A phenylalanine, flanked on its helix by a leucine, a histidine and arginines, offered an aromatic surface within an otherwise arginine-rich site on the target, a bacterial pyridoxamine 5'-phosphate oxidase family protein. All structures and binding effects described here were computed, and none was measured.

The target sequence was: MPELLDREAILREAVELARTQHGGALATMHAEDGTPYLTFVLFHLRDDGTVLFASAARSQHARNIAATPEVSFLVDNREVIRKDWTAFDRLVIEGRAVEVPARDQRHELYLRELGAKDRLTAHFISRGELYCIIPRRIVLMKGIDGGRHVADFGGAE

The starting design, a 66-residue minibinder, was: HLSYEEQLEELMEKMDPLADKMDELSDDDGSNEEYDAADDEYDSLEQIAVVVLSMAEEENAARRRQ

Co-folded model of the target and the binder:
Amino acid sequence: MPELLDREAILREAVELARTQHGGALATMHAEDGTPYLTFVLFHLRDDGTVLFASAARSQHARNIAATPEVSFLVDNREVIRKDWTAFDRLVIEGRAVEVPARDQRHELYLRELGAKDRLTAHFISRGELYCIIPRRIVLMKGIDGGRHVADFGGAE
Amino acid sequence: HLSYEEQLEELMEKMDPLADKMDELSDDDGSNEEYDAADDEYDSLEQIAVVVLSMAEEENAARRRQ
Repeated sequence: MPELLDREAILREAVELARTQHGGALATMHAEDGTPYLTFVLFHLRDDGTVLFASAARSQHARNIAATPEVSFLVDNREVIRKDWTAFDRLVIEGRAVEVPARDQRHELYLRELGAKDRLTAHFISRGELYCIIPRRIVLMKGIDGGRHVADFGGAE
Repeated sequence: HLSYEEQLEELMEKMDPLADKMDELSDDDGSNEEYDAADDEYDSLEQIAVVVLSMAEEENAARRRQ
């Protein structure tokens, strides 16, 4: 029987999963015609469920976000999982992506946190703009038998 | 041959000129087609670099266990 997780426990486990991973898949809607678009981004997951990433403002996904900020982000523990596929955890974060410009009070802190994630991220962080995904909903799938856990963060919006 | 750390550095060196090209195209109001092509190549190398980085981190962890 899967252990029941409350929101705080879901966040803690999501953050622990994300700490072991350098990148994830970001789903956006094409600015031009609203069709789906996928890209891979380097990221950091904050303790409060906010996703941080940096991307050039001219990238397709950044243009998409400017038109339609609702996004989905997928990460799993594939980088560290080995022979024990029953421990394969998957995480989906649904929310709104917004730019965190230099004038934003959070900019300096978020940039420092993202740059501390790993040296690959640190090397390229200055070439783009800073974005965050404000979570509306986090879905954590734990292994094969650990269940589906959902954390909600907002109202109707 | 090259260690995973050295391989990662080589990948980052390949990514740097693509990032520079993307910056240049943005500054010169270059075509979206040219920009997206450079970005696709950059993203492809980035995904490979993540794998190599994970291998380097595992290699370092294995050395610490000895």

The binder's first helix lay along target Arg119, Leu120, His123, Phe124 and Arg127, and its connecting loop met target Arg58. Its second helix crossed target Phe40 and Leu42 to reach His22, Glu79 and Arg82. Each step mutated the baseline, the best design so far, which changed only when a variant improved on it.

With p.Ser54Leu, in the second helix, the predicted grip on the target loosened. The serine had hydrogen-bonded to target Glu79, whereas leucine merely rested against it. Leaving a carboxylate beside a nonpolar group probably cost more than new binder contacts with target Leu120 returned.

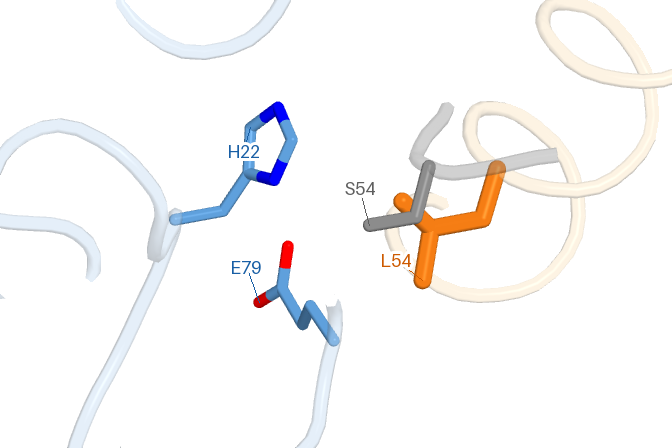
The p.Ser54Leu mutation with target His22 and Glu79, showing the old side chain in gray, the new one in orange and target residues in blue. Here and below, any dashes link polar atoms that lie close in one sampled model; the text follows the consensus of the predictions, so the two can differ.

Carrying p.Met15Ala, the design was predicted to be a weaker binder than the baseline. This first-helix position still touched target Phe124, but a methyl group presumably covered the ring less well than the long methionine side chain.

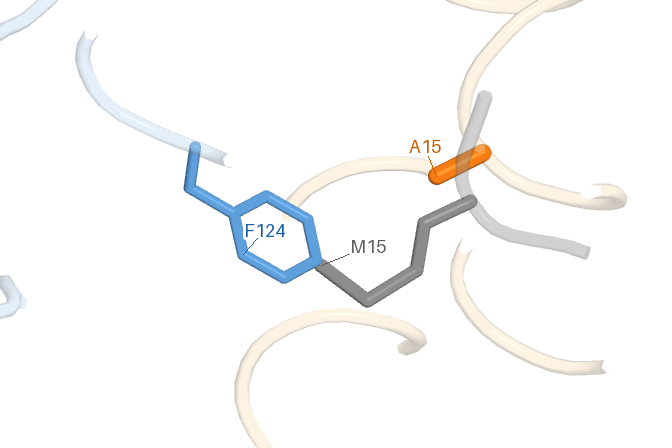
The p.Met15Ala mutation with target Phe124.

Following p.Leu25Lys/p.Asn32Glu, modelled binding was about as strong as before. Both positions, on either side of the loop, lost their hydrogen bonds to target Arg58. The salt bridge from binder Asp23 to target Arg127 gave way to one from Asp16, and binder Ala19 reached target Phe124, so gains may have offset losses.

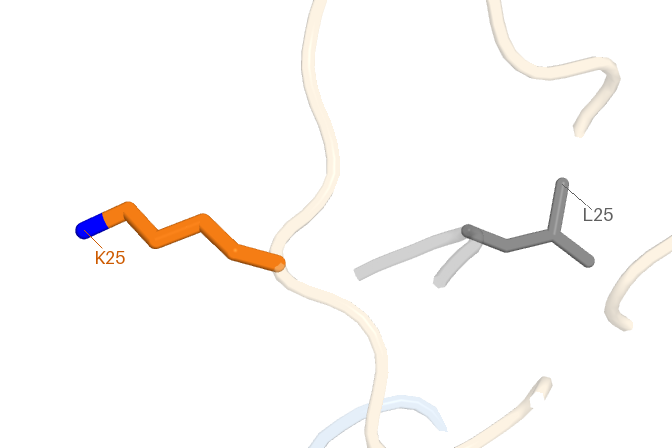
The p.Leu25Lys mutation, with the old binder overlaid on the new pose and no target residue near enough to draw.

The computed grip of the p.Ser3Thr variant neither tightened nor loosened. Neither residue, near the binder's amino terminus, made lasting contact with the target.

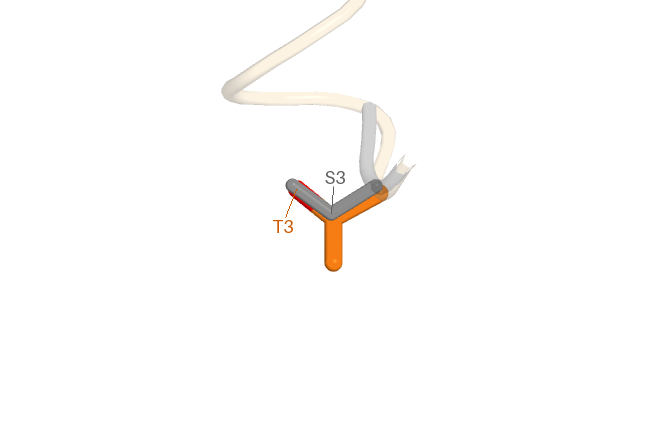
The p.Ser3Thr mutation, with no target residue near enough to draw.

With p.Tyr42Phe, the design was expected to be a stronger binder, and it became the baseline. Both rings packed from the second helix against target Phe124, so the contacts alone did not explain the gain. Removing the hydroxyl may have spared a polar group an unfavorable, partly buried setting.

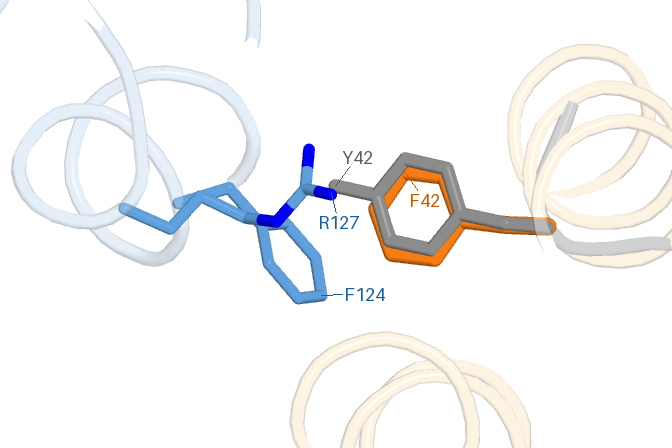
The p.Tyr42Phe mutation with target Phe124 and Arg127.

Following p.Ala49Ile, the binder was predicted to bind more weakly. Isoleucine retained alanine's contact with target Leu120, but binder Leu8 lost touch with target Arg119. The larger side chain on the second helix may have crowded the interface.

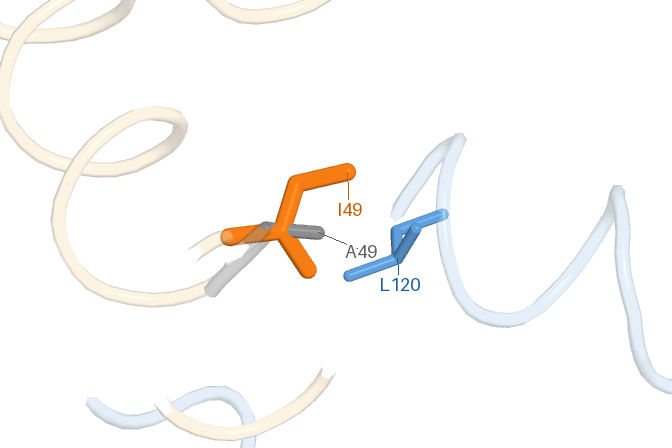
The p.Ala49Ile mutation with target Leu120.

The modelled grip of the p.Met15Gln/p.Ser31Glu variant was essentially unchanged. Glutamine still packed against target Phe124, suggesting, alongside the alanine result, that length mattered at binder position 15. Loop residue 31 only grazed target Arg58 in either form. Binder Glu9 gained a salt bridge to target Arg119, while hydrogen bonds to target Arg58 and Thr39 disappeared.

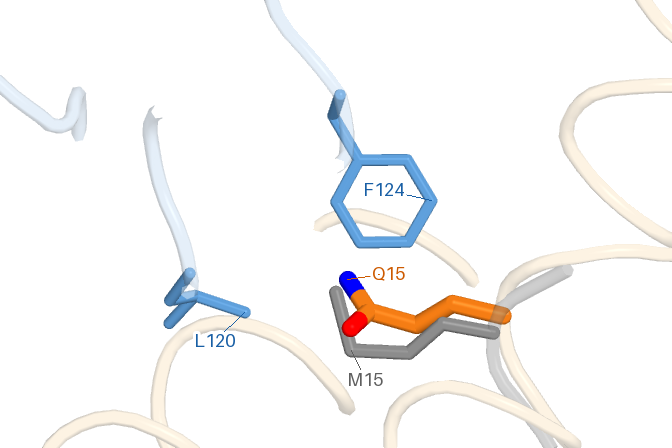
The p.Met15Gln mutation with target Leu120 and Phe124.

Carrying p.Met22Arg, the design was a stronger binder in the predictions, and the mutation was kept. Both side chains, on the first helix, only brushed target Arg127, and binder Asp43 lost its hydrogen bond to target Thr39. These contacts did not account for the improvement.

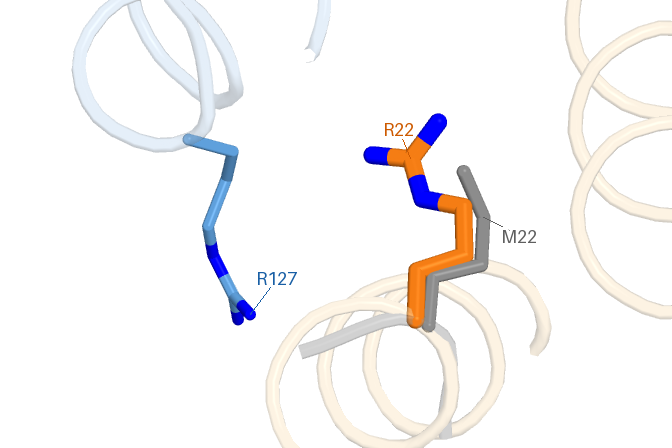
The p.Met22Arg mutation with target Arg127.

After p.Val50Ile, computed binding stayed about the same. The second-helix residue kept target Phe40 but exchanged His22 for Leu42, apparently an even trade between similar branched side chains.

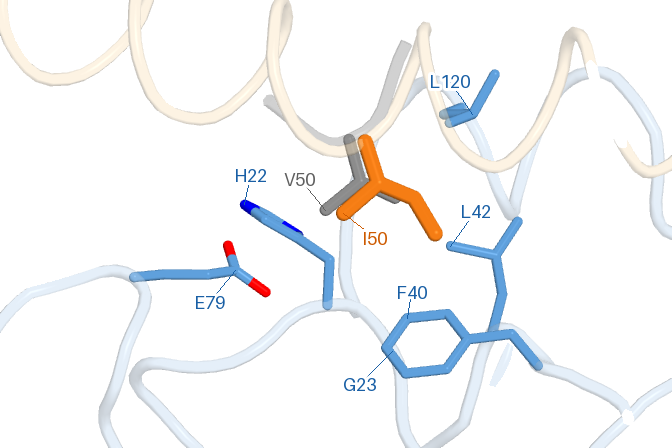
The p.Val50Ile mutation amid target His22, Phe40, Leu42, Glu79 and Leu120.

The predicted grip of the p.Asp16Trp/p.Glu57Ser variant loosened. Tryptophan spread over target His123, Phe124 and Arg127 but gave up the aspartate's hydrogen bond to His123. On the second helix, serine lost the glutamate's hydrogen bond to target His22. Broader packing seemingly failed to replace these polar links, although neither mutation could be blamed individually.

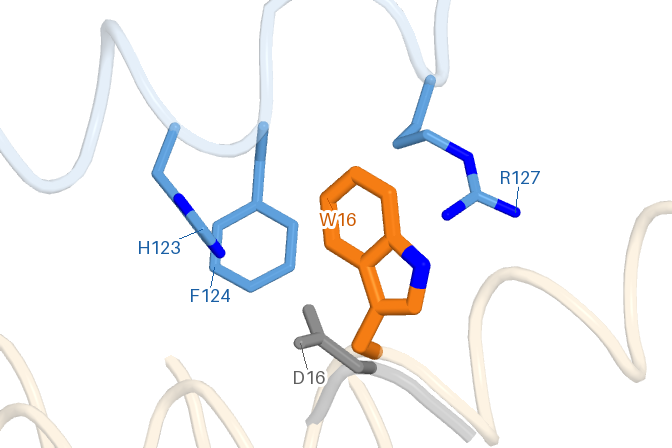
The p.Asp16Trp mutation with target His123, Phe124 and Arg127.

With p.Ser31Tyr, the design was expected to be a weaker binder. Where serine had skimmed target Arg58, tyrosine leaned on target Arg63, and neighboring binder Asn32 lost its hydrogen bond to Arg58. The bulky ring may have disturbed the loop's fit.

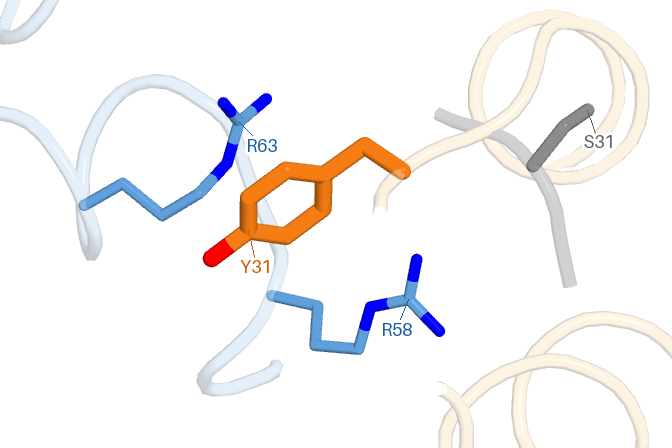
The p.Ser31Tyr mutation with target Arg58 and Arg63.

Following p.Met12Leu, predicted binding matched the baseline. This first-helix residue kept target His123 and shifted from Leu120 to Phe124, while binder Leu53 replaced Leu8 against target Arg119. Nonpolar packing appeared to be redistributed without net gain.

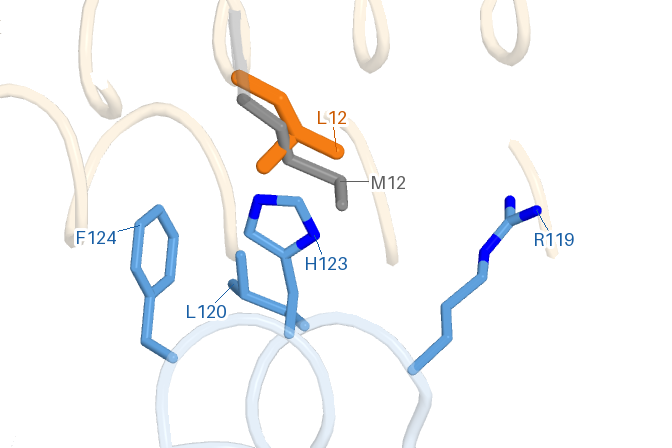
The p.Met12Leu mutation with target Arg119, Leu120, His123 and Phe124.

The modelled grip of the p.Ser26Asp variant held steady. At the end of the first helix, aspartate turned a glancing contact with target Arg58 into a salt bridge, while binder Met12 lost target Leu120. Surface ion pairs often earn little, because water already solvates both charges.

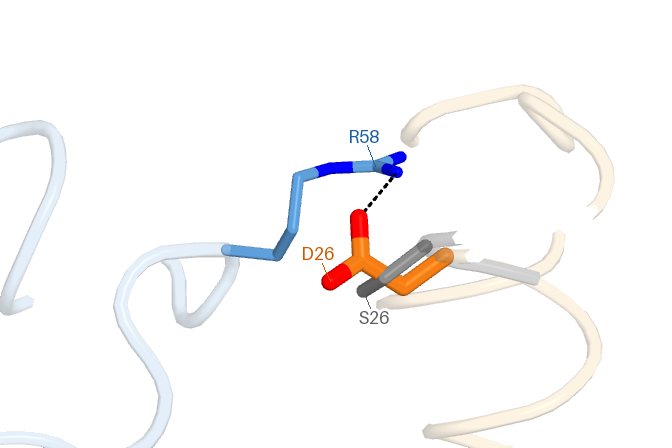
The p.Ser26Asp mutation with target Arg58.

Carrying p.Ala49Leu, the design was predicted to be a far weaker binder. Contact with target Leu120 persisted and did not reveal the cause. Together with the isoleucine result, the drop suggested a space too tight for a large side chain.

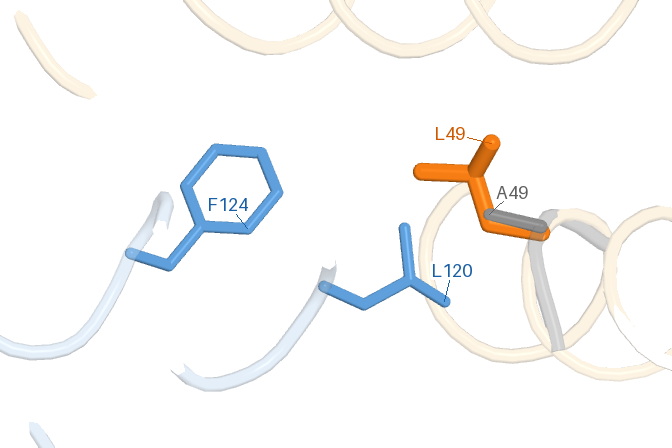
The p.Ala49Leu mutation with target Leu120 and Phe124.

After p.Glu46Lys, the binder was expected to bind about as strongly as before. Lysine preserved the second helix's contact with target Leu42, and it also packed on target Phe40 and hydrogen-bonded to its backbone. Tolerance of the charge reversal suggested that the aliphatic stem mattered more than the tip.

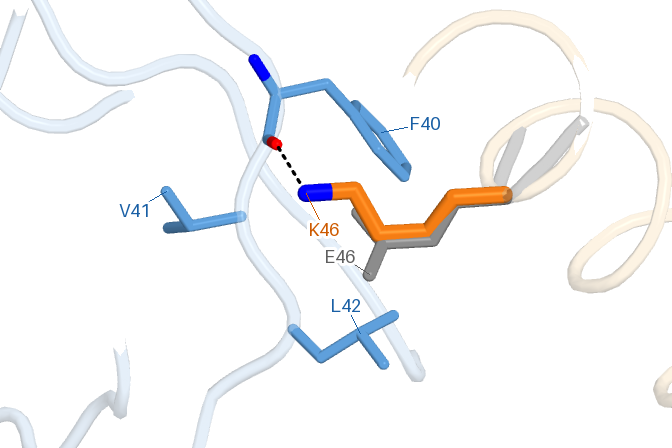
The p.Glu46Lys mutation with target Phe40, Val41 and Leu42.

The computed grip of the p.Asp23Glu variant was no different. Either acid bridged from the first helix to target Arg127, and an added salt bridge from binder Asp16 to that arginine brought no evident benefit.

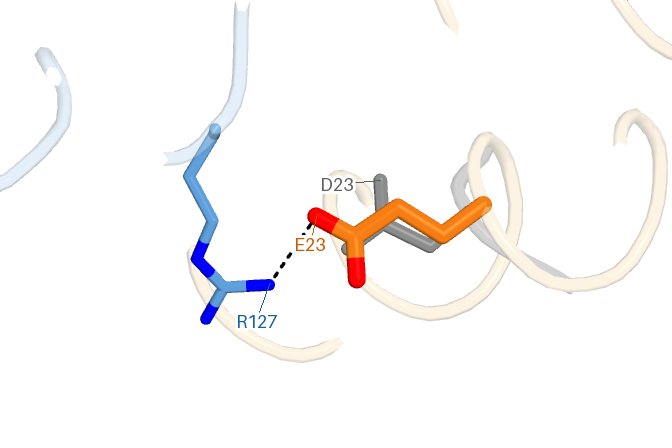
The p.Asp23Glu mutation with target Arg127.

With p.Ala49Asp, the design was a weaker binder in the predictions. Aspartate placed a charge against target Leu42 and Leu120, close to the like-charged Asp118. Binder Leu53 lost Asp118 and binder Glu57 lost its hydrogen bond to target His22, although the first helix gained packing on Leu120. Repulsion probably compounded the crowding inferred for the other replacements of this alanine.

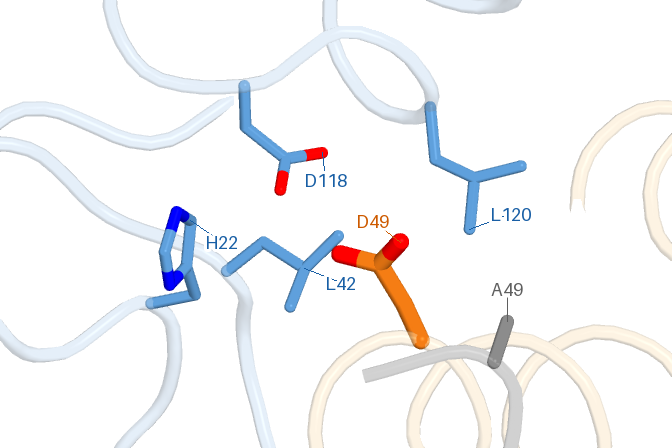
The p.Ala49Asp mutation with target His22, Leu42, Asp118 and Leu120.

Following p.Leu8Phe/p.Met12Leu, the binder was predicted to bind more strongly, and both mutations were retained. Phenylalanine kept leucine's contact with target Arg119 and extended to Leu120, which binder residue 12 again left for Phe124. Binder Ala19 also reached Phe124, and binder Leu53 met Arg119. Because p.Met12Leu alone had been neutral, the gain probably depended on the new ring, either by itself or by covering the surface that methionine had vacated.

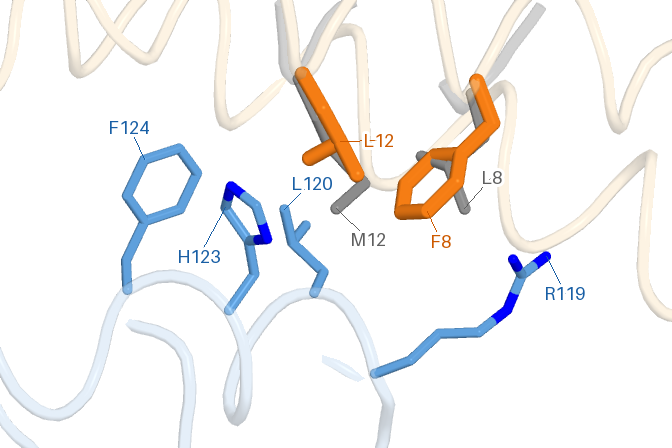
The p.Leu8Phe/p.Met12Leu mutations with target Arg119, Leu120, His123 and Phe124.

The best design overall thus carried p.Leu8Phe/p.Met12Leu/p.Met22Arg/p.Tyr42Phe. It had a confidently modelled interface and was predicted to bind far better than the starting design.

Its sequence was: HLSYEEQFEELLEKMDPLADKRDELSDDDGSNEEYDAADDEFDSLEQIAVVVLSMAEEENAARRRQ

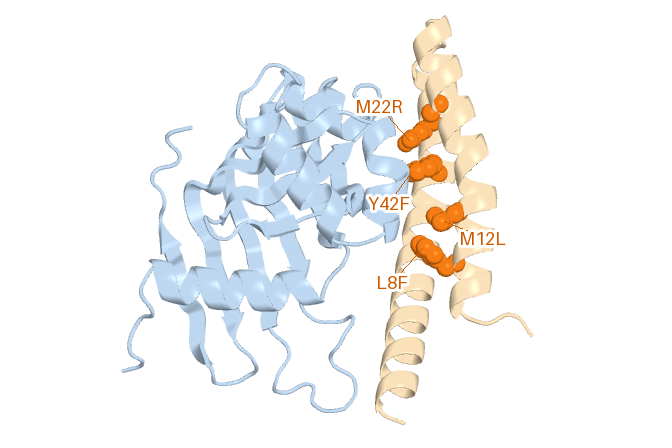
The final complex, with the target in pale blue, the binder in pale orange and side chains that differ from the start as orange spheres.

Taken together, the predictions favored close nonpolar packing around target Leu120 and Phe124. This came from phenylalanine at binder positions 8 and 42, leucine at 12, a long side chain at 15 and a small alanine at 49, with valine or isoleucine at 50 covering target Phe40. Arginine was preferred to methionine at binder position 22, for unclear reasons.

Around that core, the favored design kept acidic partners for target Arg63, Arg82, Arg119 and Arg127, and hydrogen bonds from the loop region to Arg58. Binder Asp16, Ser54 and Glu57 supplied hydrogen bonds to target His123, Glu79 and His22, respectively. Additional salt bridges offered no clear predicted benefit. The predictions argued against bulk or negative charge at binder position 49, truncation at 15, a large ring at 31, and the exchange of hydrogen bonds for nonpolar contact at the polar margins of the site.